Q: The target is an MPN domain-containing protein from Alphaproteobacteria.

Target sequence: MILISPTLLKLITDAAESAYPAECCGLLAGRDANGEVVVTRVAPSRNLSETDVCDSFEVDPEVRFRLMRELGTFDGHTAERIVGHYHSHPDHPGKPSERDIAMAYEPDLVWLITTVGAGCATATAAYLIARESGRFQQIKLRITE

Starting binder: MSAEERRKKGIKYHKSMIKIFKKMIERVKKSDEYDEKEKKREIKALKKMIKFYEEMIEELESQ

A: All structures and binding outcomes here are predicted rather than measured.

Q: What is the expected outcome of Tyr13Trp/His14Tyr in the binder, relative to the starting template?

A: Binding is likely comparable, so the template stays. In the binder's first helix, Tyr13 rests against target Tyr105, while the larger Trp13 also reaches target Arg64 and Glu106. Position 14 only grazes the target with either side chain. The added contacts bring no clear advantage.

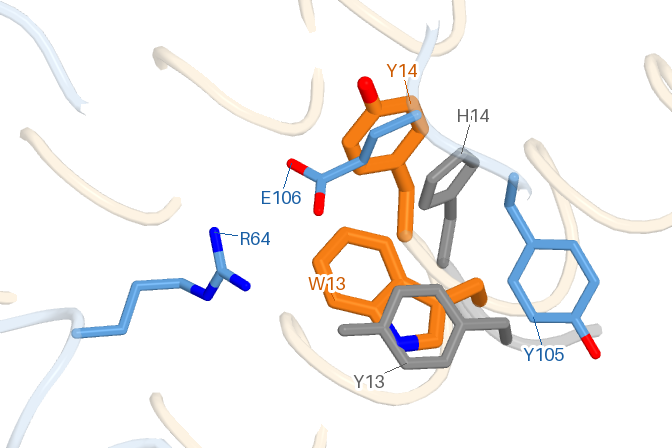
Tyr13Trp/His14Tyr, with old side chains in gray, new ones in orange, and target Arg64, Tyr105 and Glu106 in blue. Only one of the repeated predictions is pictured each time, with dashes for its possible hydrogen bonds; the text goes by what most predictions agree on, which may be fewer bonds.

Q: How does Ile20Thr/Phe21Lys stack up against the template?

A: Far behind it in predicted binding. Both original first-helix residues lie against target Pro61, and the mutant cannot be placed reliably. Trading an aromatic ring for a charge beside nonpolar proline may be costly, though neither substitution is isolated.

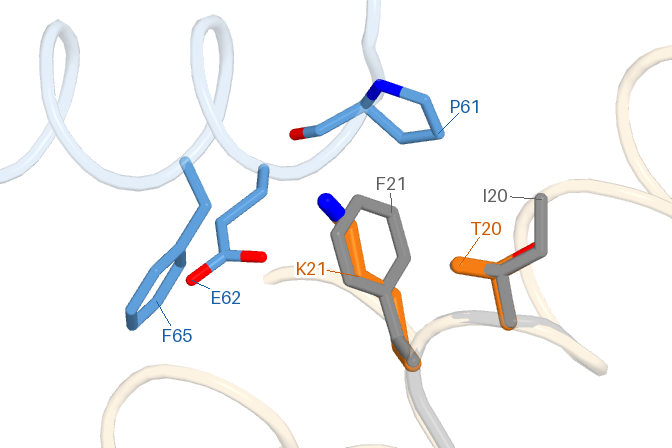
Ile20Thr/Phe21Lys laid onto the template's pose, near target Pro61, Glu62 and Phe65.

Q: If the binder carries Met24Arg/Arg27Glu, does binding get stronger?

A: No, it is predicted to stay about the same. In the first helix, Met24 touches target Glu62 and Phe65; Arg24 keeps the latter contact but approaches the like charge of target Arg69. Glu27 loses Arg27's salt bridge to target Glu62. The binder shifts, and new contacts, including a hydrogen bond from its Tyr13 to target Glu106, may compensate.

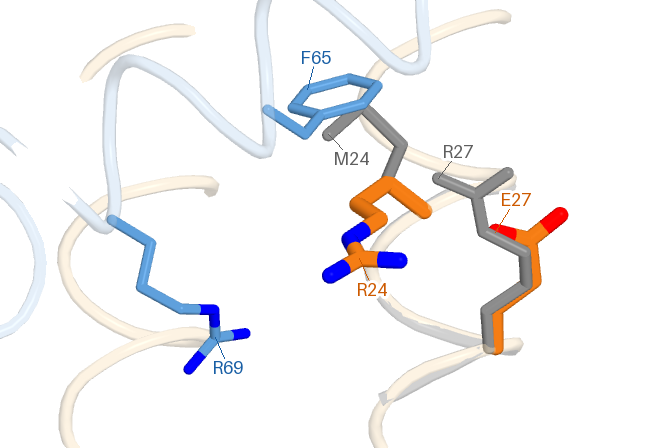
Met24Arg/Arg27Glu near target Phe65 and Arg69, with the old binder laid onto the new pose.

Q: Should I expect Ile20Leu/Arg41Glu to boost binding?

A: No, expect a decline. Binder Ile20 touches target Pro61, while Arg41, in the second helix, has no consistent partner. The mutant's position on the target is uncertain, leaving the cause unresolved.

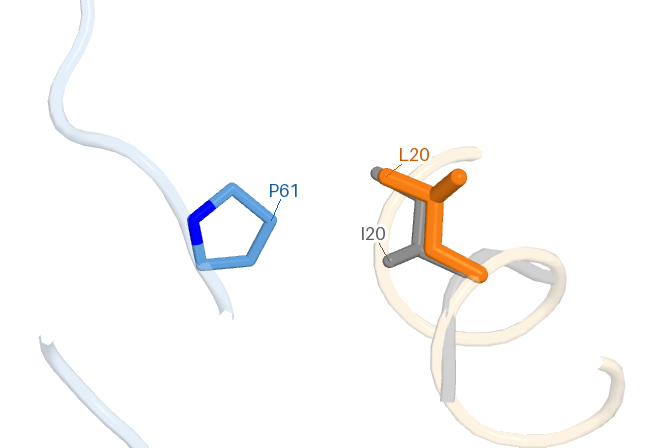
Ile20Leu beside target Pro61.

Q: Is binding better after Arg6Ser/Arg27Met, or not?

A: It is predicted to be worse, with no dependable pose. These first-helix substitutions remove Arg6's light contacts around target Ala102 and Gly134, and Arg27's salt bridge to target Glu62. Met24Arg/Arg27Glu tolerates losing that bridge, so position 6 may matter more.

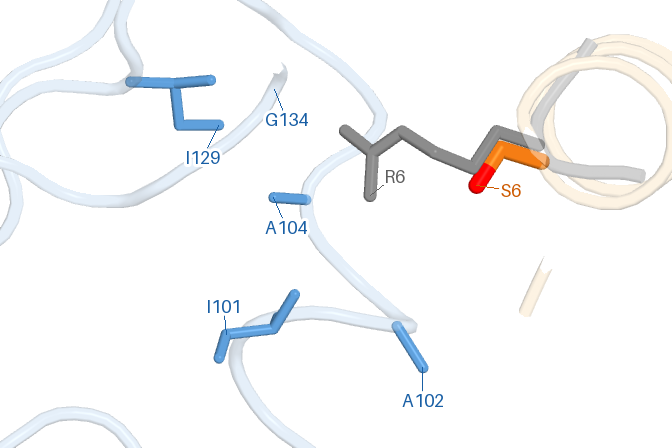
Arg6Ser laid onto the template's pose, near target Ala102, Ala104 and Gly134.

Q: What outcome is expected for Glu42Asn/Leu46Met?

A: Binding is likely impaired. In the binder's second helix, Glu42 forms a salt bridge with target Arg69, and Leu46 sits against target Phe65. Neutral asparagine cannot preserve the charge pair, a plausible cost, although the mutant has no trustworthy placement.

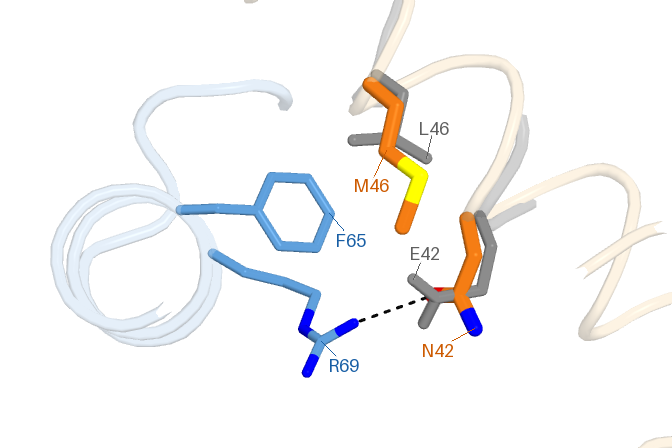
Glu42Asn/Leu46Met beside target Phe65 and Arg69.

Q: How does Ile20Ser compare with the template?

A: It comes out ahead in predicted binding and becomes the template. Binder position 20 touches target Pro61 before and after, so the contacts do not explain the gain. A small polar side chain may simply fit more comfortably than branched isoleucine.

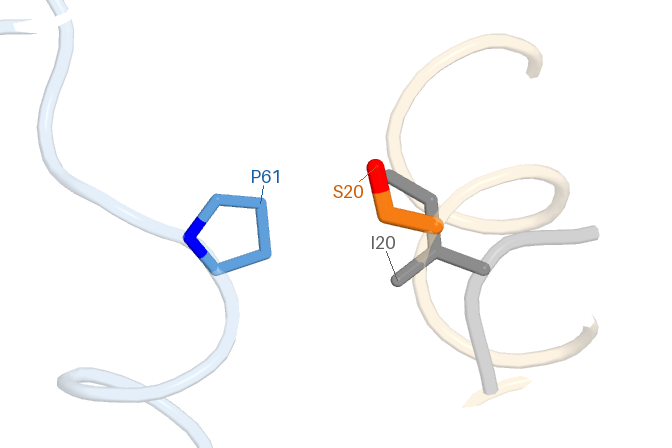
Ile20Ser beside target Pro61.

Q: Would Arg6His/Tyr13Ala make binding stronger?

A: No, it is predicted to weaken greatly, with no reliable pose. In this template, binder Arg6 brushes the target around Tyr105 and Gly134, and Tyr13 meets target Met103. Alanine removes the ring and probably its packing, though histidine may share the blame.

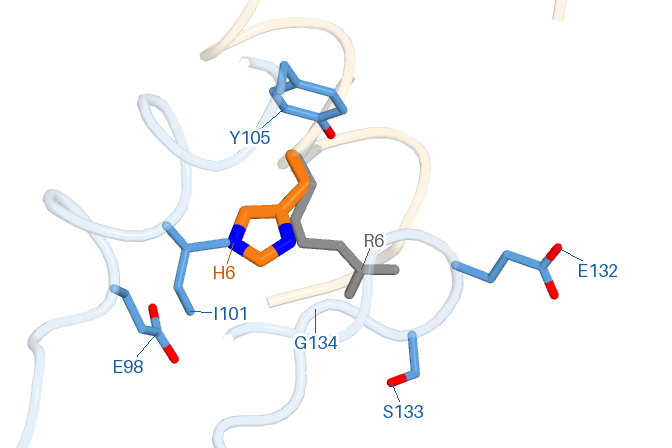
Arg6His laid onto the template's pose, near target Ile101, Tyr105, Glu132, Ser133 and Gly134.

Q: Is a boost likely from Glu42Lys/Leu46Phe?

A: No, expect a steep decline. Both original binder residues contact target Phe65, and Glu42 pairs with target Arg69. Lysine could repel that arginine and phenylalanine could crowd the ring, but the mutant's placement is too uncertain to tell.

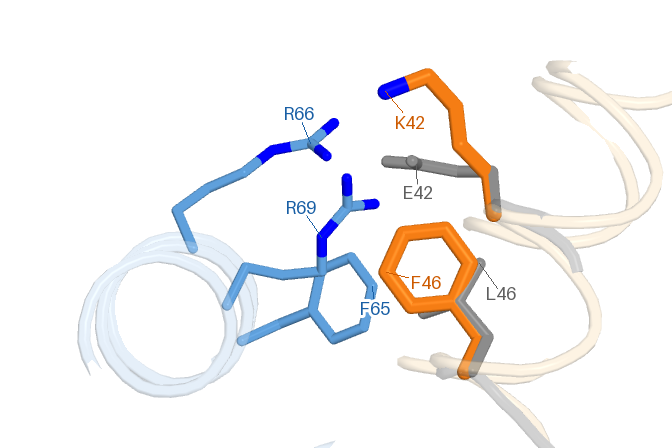
Glu42Lys/Leu46Phe laid onto the template's pose, near target Phe65, Arg66 and Arg69.

Q: Is binding better with Ala45Arg/Leu46Val?

A: No, modelled binding is worse. In the second helix, Arg45 keeps alanine's contacts with target Phe65 and Phe74 and adds a salt bridge to target Asp75, but sits near target Arg69. Val46 still touches target Phe65, while binder Met49 loses it. Repulsion and looser packing may outweigh the new bridge.

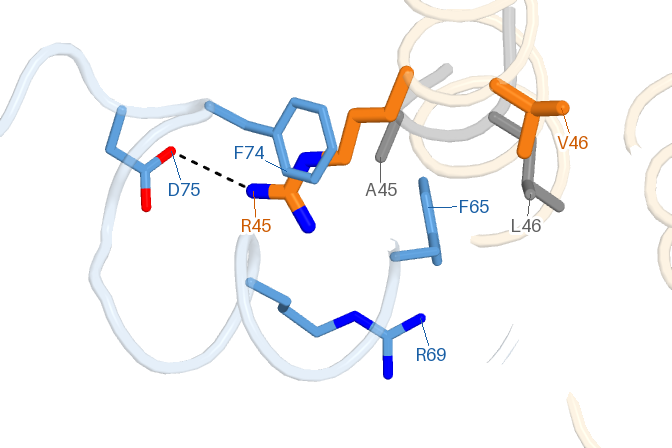
Ala45Arg/Leu46Val among target Phe65, Arg69, Phe74 and Asp75.

Q: What is the expected result of Gly10Leu/Met17Leu?

A: Binding is likely improved, and this mutant becomes the template. In the first helix, Gly10 only skims target Tyr105, whereas Leu10 settles against it and neighbouring Glu106. Leu17 keeps methionine's contact with target Pro61 and adds target Arg64. Leucine offers more nonpolar surface and favors a helix more than glycine does, which may help, but either substitution could supply the gain.

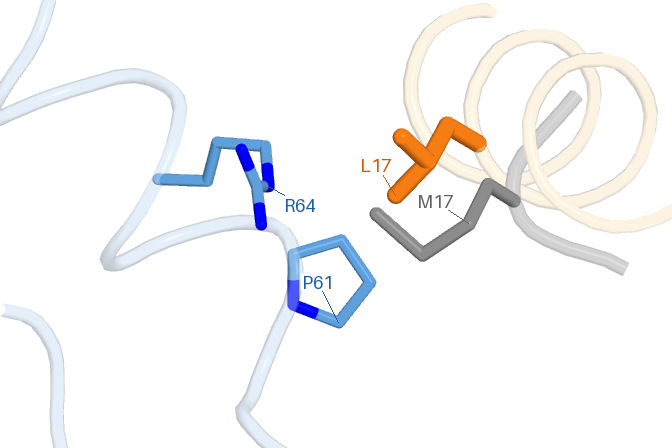
Met17Leu beside target Pro61 and Arg64.

Q: Where does Arg6Pro stand against the template?

A: Behind it in predicted binding. Binder Arg6 now lies against target Tyr105, while proline makes no lasting contact. That loss may explain the decline, and proline, lacking a backbone amide hydrogen, could also disturb the first helix.

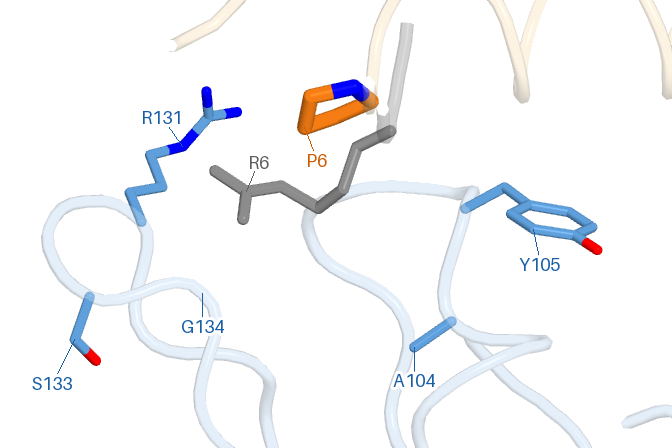
Arg6Pro near target Ala104, Tyr105 and Gly134.

Q: If the binder carries Lys48Pro, does it bind more strongly?

A: No, computed binding stays about the same, and the template keeps lysine. Either residue at this second-helix position touches target Phe74. The preserved contact may explain the tolerance, despite proline's tendency to disrupt helices.

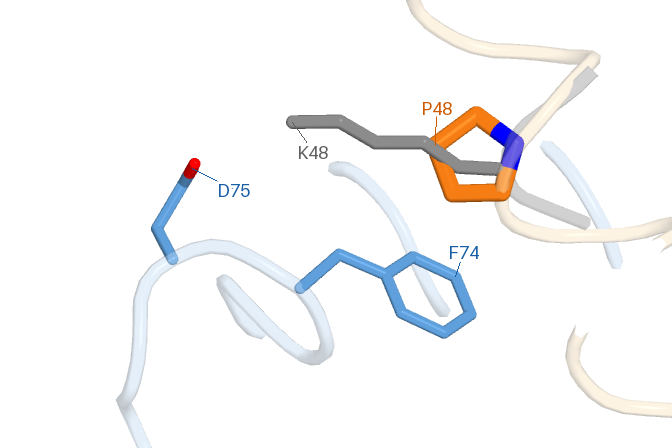
Lys48Pro beside target Phe74 and Asp75.

Q: Should I expect a boost from Phe52Tyr?

A: No, expect little change. Both rings reach from the binder's second helix to target Met68 and Phe74. The added hydroxyl appears to contribute little, and phenylalanine stays.

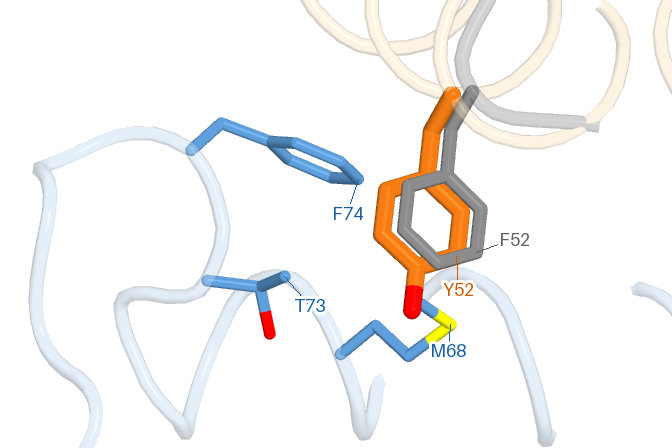
Phe52Tyr beside target Met68, Thr73 and Phe74.

Q: Is binding better after Tyr13Phe/Met49Ala, or not?

A: It is predicted to be far better, making this the template. Phe13 gives up tyrosine's hydrogen bond to target Arg64 but nestles against target Arg64, Tyr105 and Glu106. In the second helix, Ala49 keeps methionine's contacts with target Phe65 and Phe74 and drops those with target Arg64 and Met68. Binder Lys48 gains a salt bridge to target Asp75. Less bulk may let the helices seat better, though the two substitutions' effects cannot be separated.

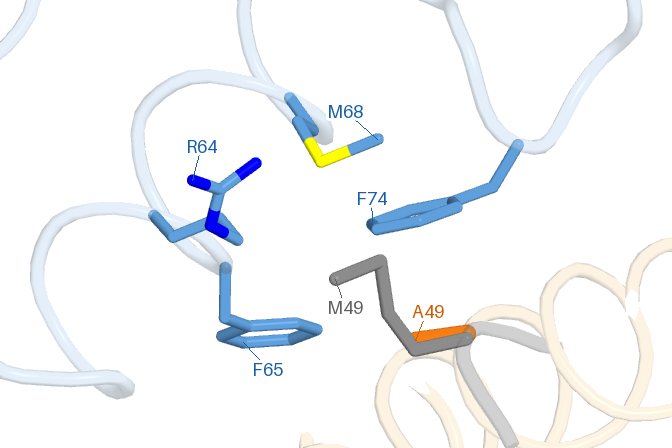
Met49Ala among target Arg64, Phe65, Met68 and Phe74.

Q: What outcome is expected for Leu10Phe/Leu46Tyr?

A: Binding is likely impaired. Binder Leu10 touches target Glu106, and Phe10 adds target Tyr105 and Pro107, while Tyr46 retains leucine's contact with target Phe65. However, binder Phe13 loses target Glu106, and binder Met24 loses target Phe65. The larger rings may displace useful packing nearby.

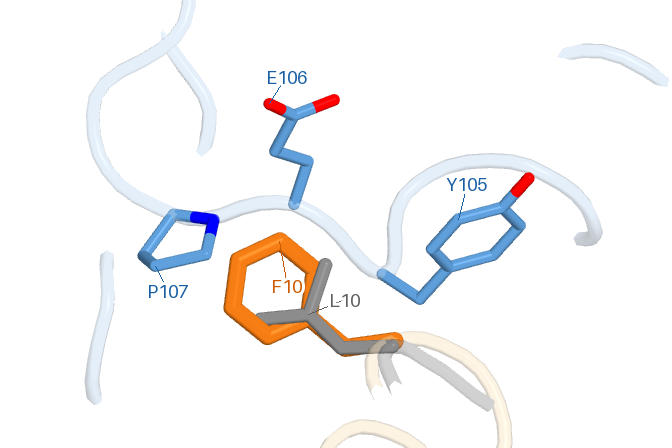
Leu10Phe beside target Tyr105, Glu106 and Pro107.

Q: How does Leu10Phe/Tyr53Trp stack up?

A: Behind the template in predicted binding. Second-helix Trp53 touches target Met68 as tyrosine does, but binder Phe52 loses that partner. Phe10 adds target Tyr105, and binder Phe13 again loses target Glu106. The repetition suggests phenylalanine is too bulky at position 10, though it never appears as a lone substitution.

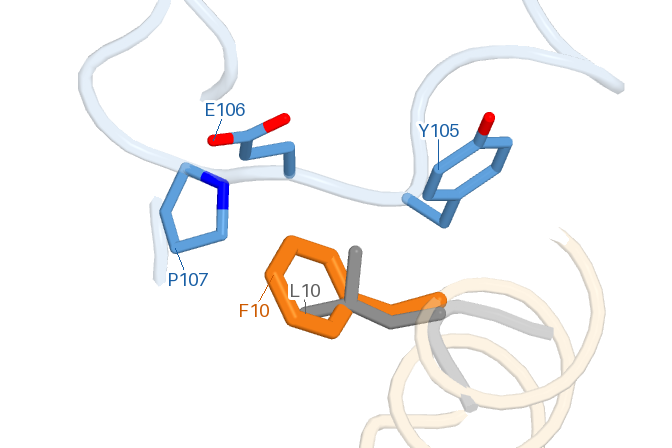
Leu10Phe near target Tyr105, Glu106 and Pro107.

Q: Would Met1Pro strengthen binding?

A: No, it is expected to stay about the same, so methionine remains. At the binder's N-terminal loop, Met1 rests on target Ala102, whereas proline only brushes target Ser133. That terminal contact appears dispensable.

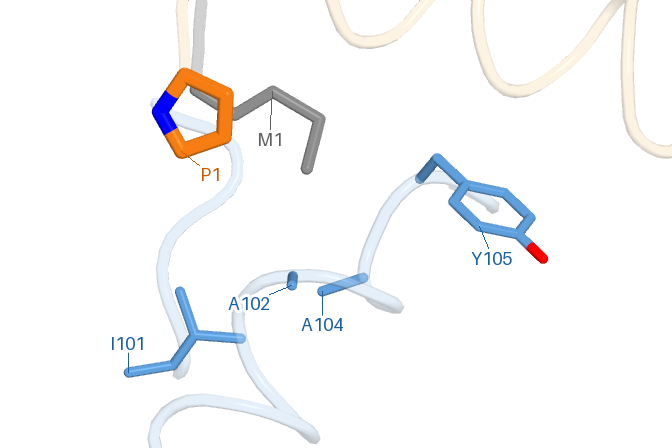
Met1Pro near target Ile101, Ala102, Ala104 and Tyr105.

Q: Which design is best overall?

A: The one carrying Gly10Leu/Tyr13Phe/Met17Leu/Ile20Ser/Met49Ala. It is predicted to bind far better than the starting binder, and its interface is modelled with confidence.

Final binder: MSAEERRKKLIKFHKSLIKSFKKMIERVKKSDEYDEKEKKREIKALKKAIKFYEEMIEELESQ

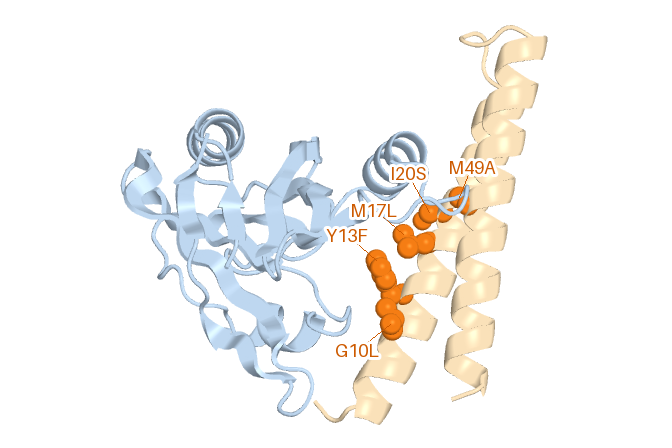
The final complex, with the target in pale blue, the binder in pale orange and side chains that differ from the start as orange spheres.

Q: What does this target want from a binder?

A: The predictions favor closely fitted, mostly nonpolar packing from both helices. On the first, that means Arg6, Leu10 and Phe13 against the target's Tyr105 and Glu106 loop, Leu17 against target Arg64, and a small Ser20 with an aromatic Phe21 over target Pro61.

On the second, they favor small Ala45 and Ala49 with medium-sized Leu46 around target Phe65, and aromatic rings at 52 and 53 against target Met68. Binder Glu42 pairs with target Arg69, and binder Lys48 with target Asp75, although an earlier template tolerates losing that lysine.

They disfavor replacing binder Arg6 or Glu42, removing the ring at 13, putting positive charge at 21, 42 or 45, and adding aromatic bulk at 10 or 46. Most of these lessons come from paired substitutions, so individual assignments remain inferences. Overall, the predictions seem to reward side chains of the right size more than extra contacts.